A nanobody against an Actinomycetes heme-degrading domain-containing protein

The starting design is a 116-residue nanobody, modelled against a heme-degrading domain-containing protein from Actinomycetes.

Target: MARPEPTYTIEQLESEPVFDVPAFARDDATRLGEIAVAVIREWDRNLAVDIHIGDELAYRAQLGTTGQRNADVIQGKRLVAKKFGHSSLLARLKKDADPSIADGLDDSYKFWGGCIPIFVNGDLVATITTSGEPDVVDHEAAAEAVRRYLGEVAQRHDFVGASAGHPLAKR

Starting design: QVQLQESGGGLVQAGGSLRLSCAASGNISSINVMGWYRQAPGKEREFVAGIIFEFTFYADSVKGRFTISRDNAKNTVYLQMNSLKPEDTAVYYCAALRLGTLEKYWGQGTQVTVSS

The two are predicted to dock like this:
Amino acid sequence: MARPEPTYTIEQLESEPVFDVPAFARDDATRLGEIAVAVIREWDRNLAVDIHIGDELAYRAQLGTTGQRNADVIQGKRLVAKKFGHSSLLARLKKDADPSIADGLDDSYKFWGGCIPIFVNGDLVATITTSGEPDVVDHEAAAEAVRRYLGEVAQRHDFVGASAGHPLAKR
Amino acid sequence: QVQLQESGGGLVQAGGSLRLSCAASGNISSINVMGWYRQAPGKEREFVAGIIFEFTFYADSVKGRFTISRDNAKNTVYLQMNSLKPEDTAVYYCAALRLGTLEKYWGQGTQVTVSS
Repeated sequence: MARPEPTYTIEQLESEPVFDVPAFARDDATRLGEIAVAVIREWDRNLAVDIHIGDELAYRAQLGTTGQRNADVIQGKRLVAKKFGHSSLLARLKKDADPSIADGLDDSYKFWGGCIPIFVNGDLVATITTSGEPDVVDHEAAAEAVRRYLGEVAQRHDFVGASAGHPLAKR
Repeated sequence: QVQLQESGGGLVQAGGSLRLSCAASGNISSINVMGWYRQAPGKEREFVAGIIFEFTFYADSVKGRFTISRDNAKNTVYLQMNSLKPEDTAVYYCAALRLGTLEKYWGQGTQVTVSS
């Protein structure tokens, strides 16, 4: 299946909801990782995904043609997302518009999409990061996993009612 | 610091339709979830429909008849209510949830009355 490559603008990325949750521990990282793997398989992508809590790896999957080289790229994307407090794709688009935002940063900072920071009560505590396709595709898969996971959080807290015996209404 | 303003309630005959709106304002940048609850006289407030991003959720009693949608640019949620029944008569409340803190916000409610 030939899923089309997405396009993004700064405005679109700035309007995406912040990944802010009441808690994020190792079991949460496992669940988010499982969702990410499902997205990657459904979309037939060659993506690696890492979830870190702080600097510790809490989940890793390397699907399709991905491997250790993707893990190295993932670290560089994380440096960017953690520095700017938003997705590494938004940082790349901002850098495209104003290269000076990268002044003073060395080559370990990879301004490529695929990393989304995870906040607990406003504090950045974790990241989800993908690598292996064009950077907009990496970001799209991570963002879809985030949206599905946040849907599960909303159901868990009973706000969206008891009718949710199935996964989210959209697959 | 979140304000929810409902509109669109009223009196309608059974089988008819109404569309409710809920505009959100104030400190809404981290509001993730919005939805509708209702309370009939002598009953507890019950969930009707909810939306987070593109995902929608419905109480069993309204599935297939009600549709929730969201206009992110206007920070507005809609409830399209079709094939209305007398048992849908209630005050309908807009609700919002901030997932990071689990704080819930409520509108003041709009009356929907379905006559036979």

Numbering is sequential along each chain rather than by an antibody scheme. The nanobody residues discussed all lie between 28 and 106, and the target's all lie outside that range.

The nanobody sits across a target helix and its neighbouring loops. In CDR2, Ile52, Phe53 and Phe55 cover the helix from Arg147 to Gly151, Phe53 also reaches Pro17, and Phe57 meets Gln155 and Val160. Glu54 forms a salt bridge with Arg147 but lies near the like charge of Glu144. In CDR3, Leu99 rests against Leu150, Val153 and Ala154. The target's Phe159 is ringed by Val33, Phe47, Ala95, Leu97 and Lys104.

All structures and outcomes here are computed, and none has been confirmed by experiment. Each round is compared with the parent sequence, the best design up to that point.

Round 1. S29N/G100A/L102R changes Ser29 in CDR1, which has no stable partner, and two CDR3 residues: Gly100, which grazes the target's Asp20 to Pro22 and Asn121, and Leu102, which lies against Pro22 and His157. Predicted affinity rises, and this becomes the parent sequence. Ala100 now rests on Asp20 and Val21, Arg102 keeps leucine's partners while adding a hydrogen bond to His157, and Asn29 remains free. The CDR3 contacts are the likelier cause, though the changes are not separated.

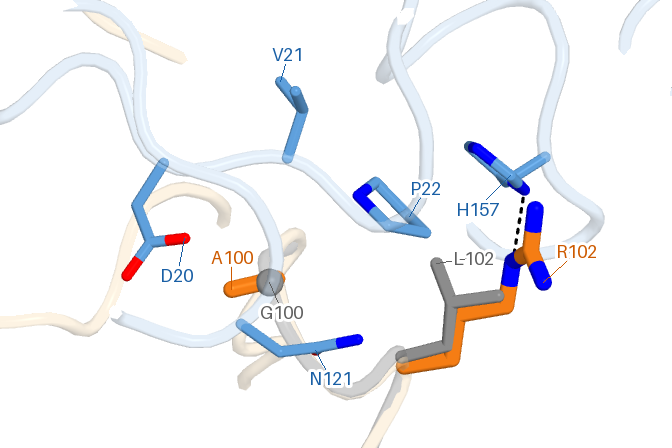
G100A and L102R near Asp20, Val21, Pro22 and His157, with old side chains gray, new ones orange and target residues blue. Each close-up shows one of several predicted models, with close polar atoms joined by dashes; the text counts only contacts that most of the models share.

Round 2. I31S replaces a CDR1 isoleucine that makes no consistent target contact. The variant ranks higher and is carried forward. Ser31 hydrogen-bonds to the backbone of Val18, so a small polar group probably suits this exposed main chain better than an idle hydrocarbon. Elsewhere Val33 gains Ala154, while Lys104 loses its packing with Phe159.

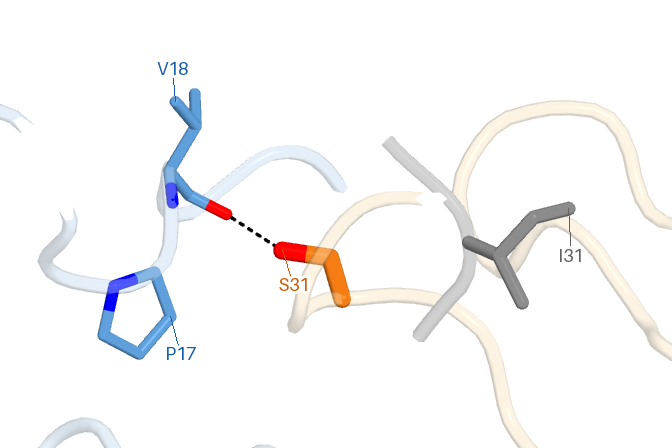
I31S beside the target's Pro17 and Val18, with the old binder laid onto the new pose.

Round 3. G50A/L97Q/R102L alters Gly50 in CDR2, which brushes Phe159; Leu97 in CDR3, which contacts Asp158 and Phe159; and Arg102, which touches Pro22, hydrogen-bonds to His157 and now pairs with Asp158. Predicted binding is greatly reduced. Ala50 and Gln97 both meet Phe159, but Leu102 cannot make arginine's polar bonds. Their loss may contribute, as may placing an amide against an aromatic ring.

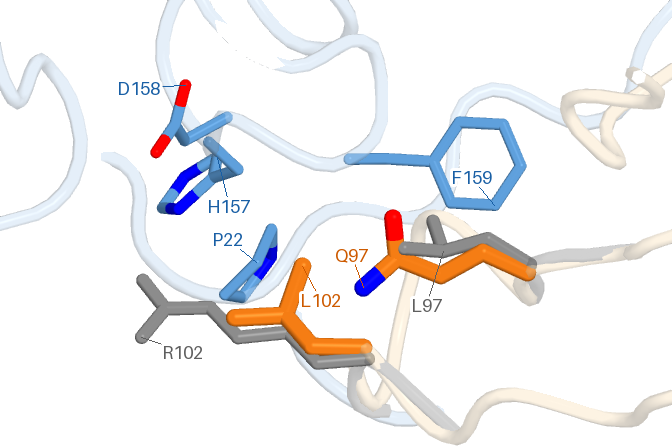
R102L and L97Q with the target's Pro22, His157, Asp158 and Phe159.

Round 4. S30A/G35R/F53L changes two CDR1 residues in glancing contact, Ser30 with Ser15 to Pro17 and Gly35 with Phe159, along with Phe53, which lies against Pro17, Arg147 and Leu150. The variant ranks far lower. No reliable binding mode emerges, so there are no new contacts to read. Arginine may crowd Phe159, or leucine may be a poor substitute for the flat ring.

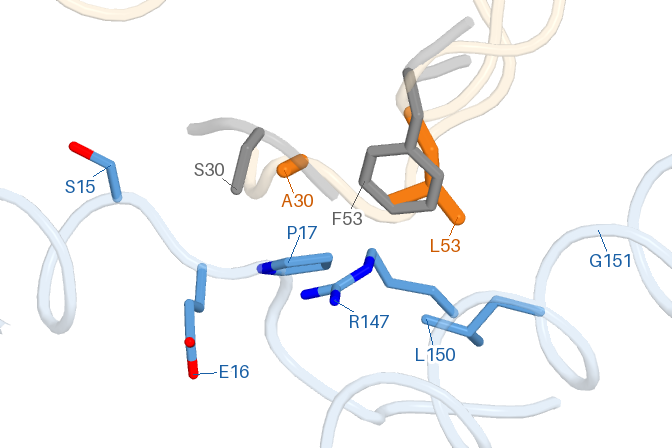
F53L and S30A near the target's Pro17, Arg147 and Leu150.

Round 5. S31W/F55L/T56I replaces Ser31, bonded to the Val18 backbone; Phe55, lying along Arg147 and Arg148; and Thr56, a CDR2 residue without a steady partner. Predicted affinity falls sharply, and the nanobody can no longer be placed with confidence. Swapping the serine hydroxyl for a bulky indole is a plausible cause, but the CDR2 changes cannot be excluded.

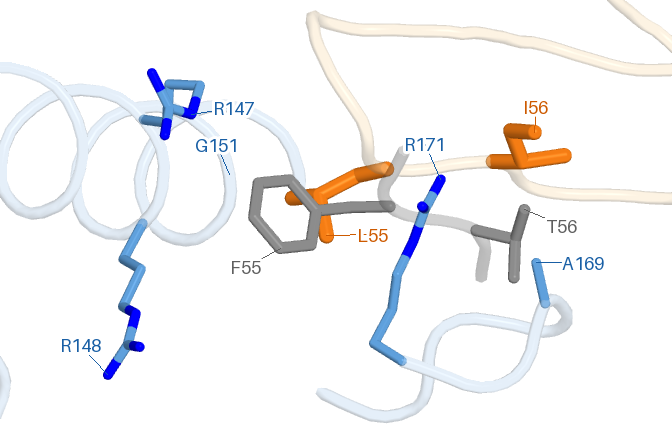
F55L and T56I beside the target's Arg147, Arg148 and Gly151.

Round 6. F53W/L97M/T101R changes Phe53 between Pro17 and the helix, Leu97 against Asp158 and Phe159, and Thr101 in CDR3, which just reaches Asn121. This design is predicted to bind more weakly. Trp53 keeps the same partners, Met97 retains only Phe159, and Arg101 adds hydrogen bonds with Asn121. The contacts do not clearly explain the decline.

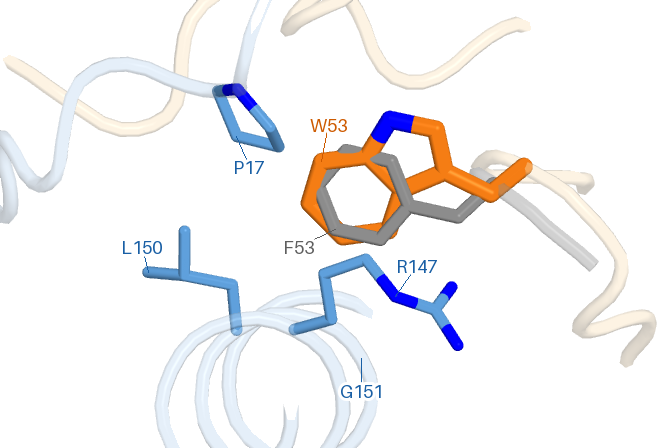
F53W among the target's Pro17, Arg147, Leu150 and Gly151.

Round 7. N32I/F55N/K104R replaces Asn32 in CDR1, which has no regular contact; Phe55, against Arg147 and Arg148; and Lys104 in CDR3, hydrogen-bonded to the Asp158 backbone. Predicted binding is greatly improved, and all three changes enter the parent sequence. Asn55 hydrogen-bonds to the Arg147 backbone and sits on Gly151, whereas Ile32 finds no partner and Arg104 only skims Asp158 and Phe159. CDR1 also engages further, with Asn29 bonding to the Val18 backbone and Ser31 adding main-chain bonds to Val18 and Asp20. Glu54 is no longer close to Glu144. A compact amide may fit the helix where glycine leaves it open, but the gain belongs to the set.

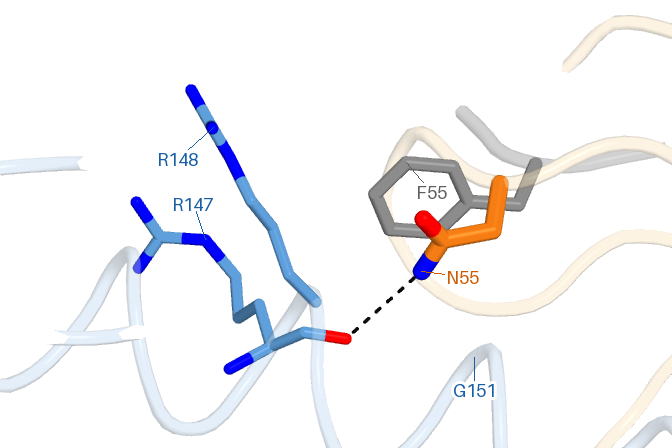
F55N against the target's Arg147, Arg148 and Gly151.

Round 8. I28L/N29P/F53Q changes Ile28 in CDR1, which grazes Pro17; Asn29, bonded to Val18; and Phe53, which now contacts Phe19 as well as Pro17, Arg147 and Leu150. The combination is predicted to be very damaging. Leu28 and Pro29 make no lasting contact, and Gln53 keeps only Pro17. Ser30 picks up a bond to Val18, but Ser31 loses its main-chain bond to Asp20 and Leu99 leaves Leu150. Glutamine probably cannot fill the ring's largely nonpolar site.

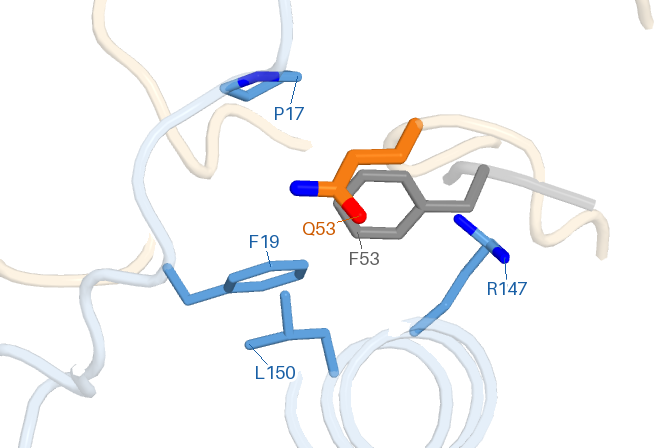
F53Q with the target's Pro17, Phe19, Arg147 and Leu150.

Round 9. S30R/F57T/A100R alters Ser30, lightly touching Pro17, Val18 and Asp20; Phe57, covering Ala154, Gln155 and Val160; and Ala100, against Asp20 and Val21. The design ranks much lower, with no dependable docking arrangement. Threonine would cover less surface than phenylalanine, and either arginine could be too large despite the nearby Asp20.

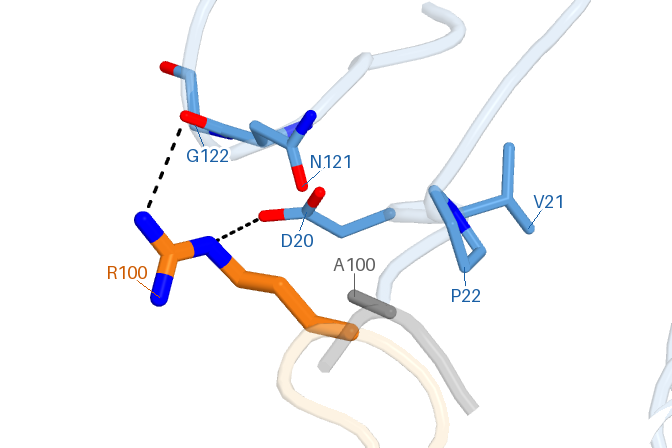
A100R near the target's Asp20, Val21, Pro22 and Asn121.

Round 10. S30R/I52T/L99N changes the same peripheral serine, together with Ile52 and Leu99, which both contact Leu150, the latter also touching Ala154. Predicted affinity falls steeply, and the placement is uncertain. Making both residues smaller and more polar would plausibly strip the hydrophobic cover from Leu150, though Arg30 may share the blame.

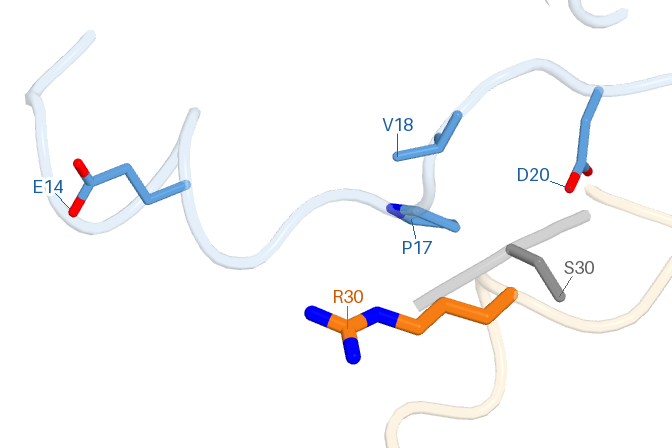
S30R near the target's Pro17, Val18 and Asp20, with the variant laid onto the earlier design's pose.

Round 11. N29W/F53Y/L97F puts new aromatic side chains in place of Asn29 at Val18, Phe53 between Pro17 and the helix, and Leu97 on Phe159. Predicted binding is reduced. Trp29 rests on Val18 and bonds to it through the main chain, and Phe97 adds His157. However, Tyr53 loses Pro17, Ser31 loses its main-chain bond to Asp20, and Glu54 again approaches Glu144. These costs apparently outweigh the added packing.

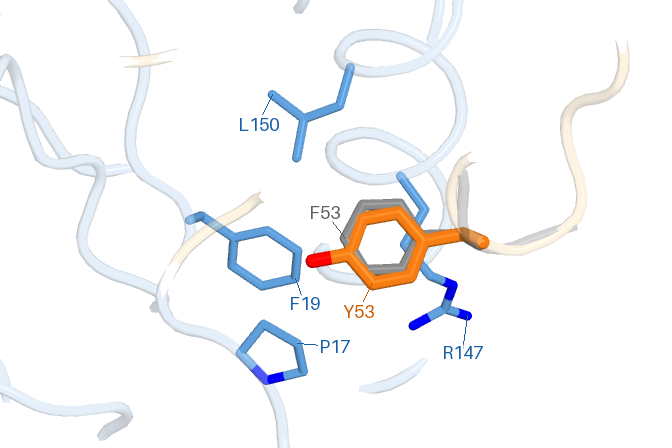
F53Y with the target's Pro17, Phe19, Arg147 and Leu150.

Round 12. N29S/S30R/F53W changes Asn29, bonded to Val18; Ser30, at the edge of that loop; and Phe53, which spans loop and helix. The variant is predicted to bind far more weakly. Arg30 forms a salt bridge with Asp20, but Ser29 loses the hydrogen bond, and Trp53 trades Phe19 and Leu150 for Ser15 and Glu16. The Ser31 main-chain bond to Asp20 and the Leu99 contact with Leu150 also go, suggesting a disturbed fit that the new ion pair cannot offset.

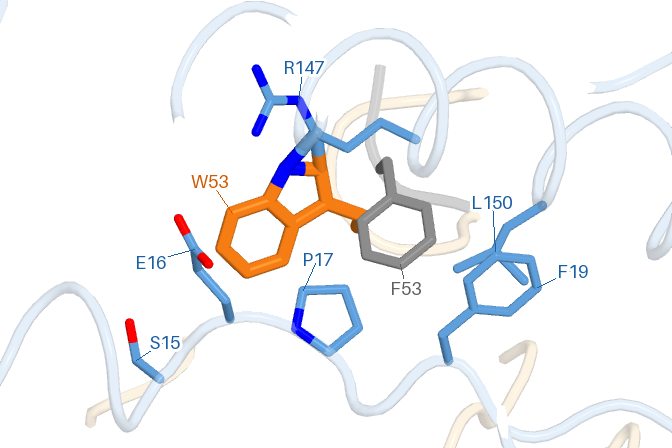
F53W among the target's Ser15, Glu16, Pro17, Phe19, Arg147 and Leu150.

Round 13. F57Q/L99I/R104S replaces Phe57 on Ala154, Gln155 and Val160, Leu99 on Leu150 and Ala154, and Arg104, loosely beside Asp158 and Phe159. A large fall in predicted affinity follows. The nanobody shifts: Gln57 only brushes Gln155, Ile99 keeps Leu150 alone, Ser104 has no partner, and framework Phe47 leaves Val160. Lost packing around Ala154 and Val160 is a likely contributor.

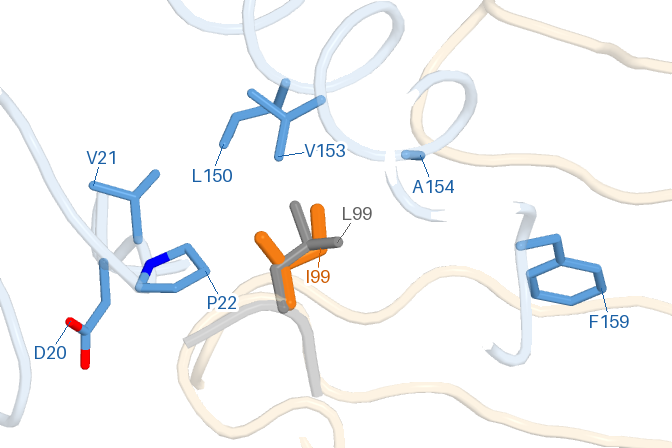
L99I near the target's Leu150, Val153, Ala154 and Phe159.

Round 14. V33D/F53N/L97D changes Val33 in CDR1, which contacts Ala154, along with Phe53 at Pro17, Phe19, Arg147 and Leu150, and Leu97 at Phe159. This ranks far below the parent sequence and yields no trustworthy complex. Burying carboxylates against nonpolar groups is usually costly, and asparagine offers little of the ring's surface.

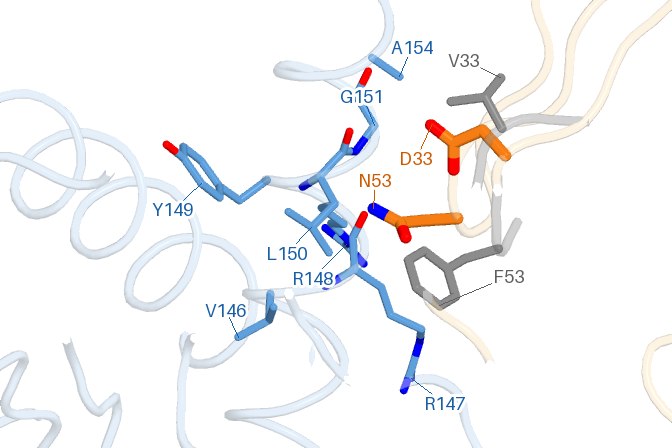
F53N and V33D along the target helix from Val146 to Ala154, with the variant laid onto the earlier design's pose.

Round 15. L99W enlarges the CDR3 leucine that sits against Leu150 and Ala154. On its own, this change is predicted to be severely damaging, leaving no well-defined binding mode. Tryptophan is also hydrophobic, so the likely problem is size and shape.

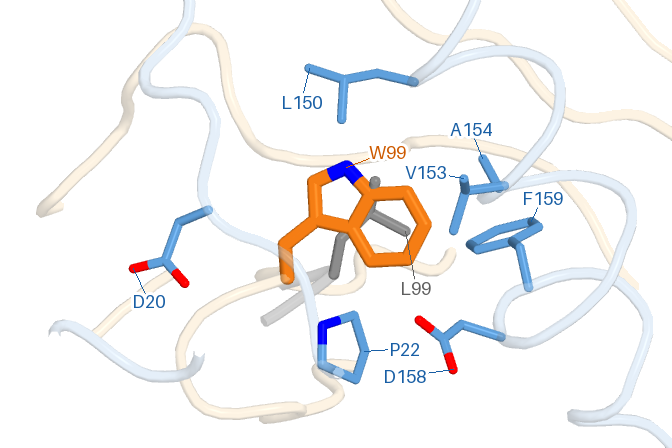
L99W near the target's Pro22, Leu150, Val153, Ala154 and Phe159.

Round 16. N29G/S31F/R102D replaces Asn29, bonded to Val18; Ser31, bonded to Val18 and Asp20; and Arg102, which now only grazes His157. Predicted binding is much reduced. Asp102 hydrogen-bonds to His157, but neither Gly29 nor Phe31 holds the target. The nanobody moves, bringing Ile32 onto Pro17 and Leu150 while Ile52 leaves Leu150 and Phe53 leaves Phe19. This suggests that the CDR1 hydrogen bonds help set its position.

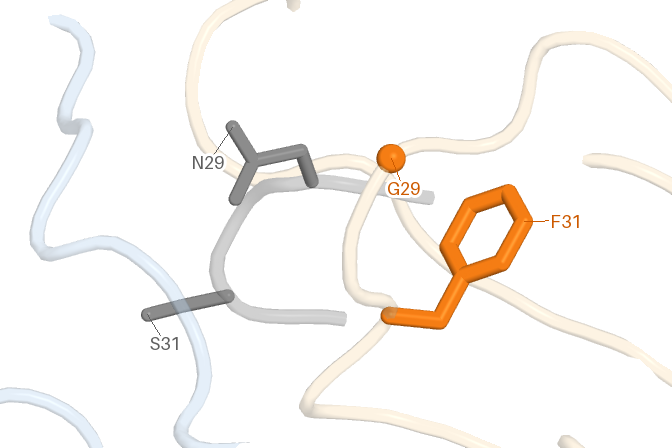
S31F and N29G, with the old binder laid onto the new pose and no target residue close enough to draw.

Round 17. N29H/F53W/R102K changes Asn29 at Val18, Phe53 between the Pro17 loop and the helix, and Arg102 beside His157. The variant ranks far lower. His29 makes a main-chain bond to Val18, and Lys102 touches Pro22 and pairs with Asp158. Yet Trp53 lacks Phe19 and Leu150, Leu99 loses Leu150, and Ser31 loses its main-chain bond to Asp20. The resemblance to round 12 points to the indole, although it kept Leu150 in an earlier background in round 6 and is never tested alone.

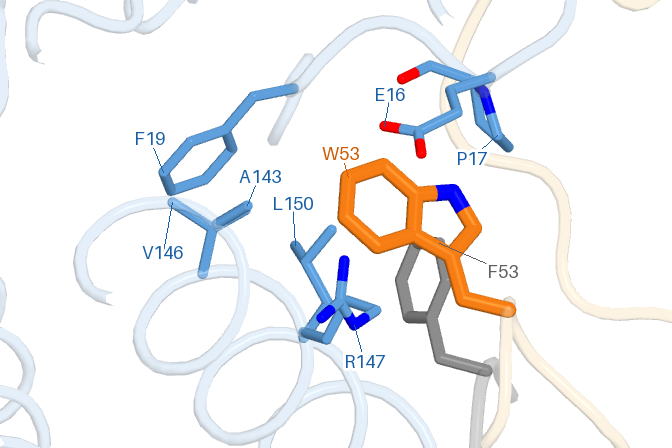
F53W among the target's Glu16, Pro17, Phe19, Arg147 and Leu150.

The best design overall comes from round 7 and carries S29N/I31S/N32I/F55N/G100A/L102R/K104R. It is predicted to bind far more tightly than the start, with a confidently modelled interface.

Final design: QVQLQESGGGLVQAGGSLRLSCAASGNINSSIVMGWYRQAPGKEREFVAGIIFENTFYADSVKGRFTISRDNAKNTVYLQMNSLKPEDTAVYYCAALRLATRERYWGQGTQVTVSS

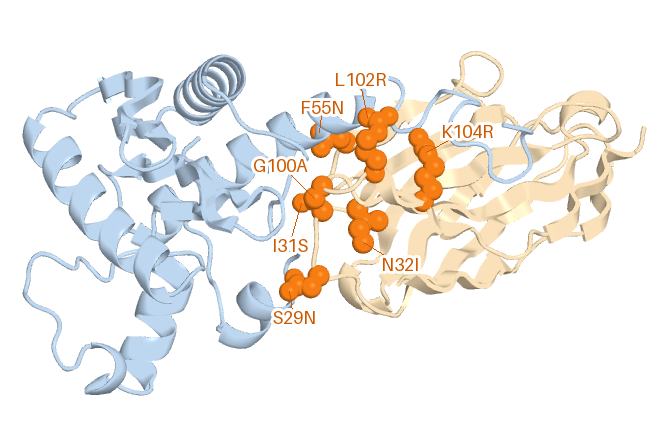
The final complex, with the target pale blue, the nanobody pale orange and side chains that differ from the start as orange spheres.

For this target, the predictions favor a closely fitted hydrophobic centre. Nanobody Ile52, Phe53 and Leu99 cover the target's Leu150, with Phe53 also reaching Pro17 and Phe19. Val33, Phe57 and Leu99 cover Ala154, and Leu97 meets Phe159. The framework contributes Phe47 against Val160, and Arg45 and Trp106 around Pro167. Every variant that replaces Phe53, Phe57, Leu97 or Leu99 ranks lower, though only L99W is isolated.

Around that centre, the predictions favor small side chains and hydrogen bonds to the target's backbone: Asn29 and Ser31 at Val18 and Asp20, Asn55 at Arg147, and the compact Ala100 against Asp20 and Val21. Of these, only Ser31 has independent support. Ile32, Arg102 and Arg104 arrive with higher-ranking sets, but make little or no final contact.

The predictions argue against large aromatics at 31 or 99, polar or charged replacements in the hydrophobic centre, and new peripheral salt bridges that come at the expense of Leu150 packing or the CDR1 hydrogen bonds.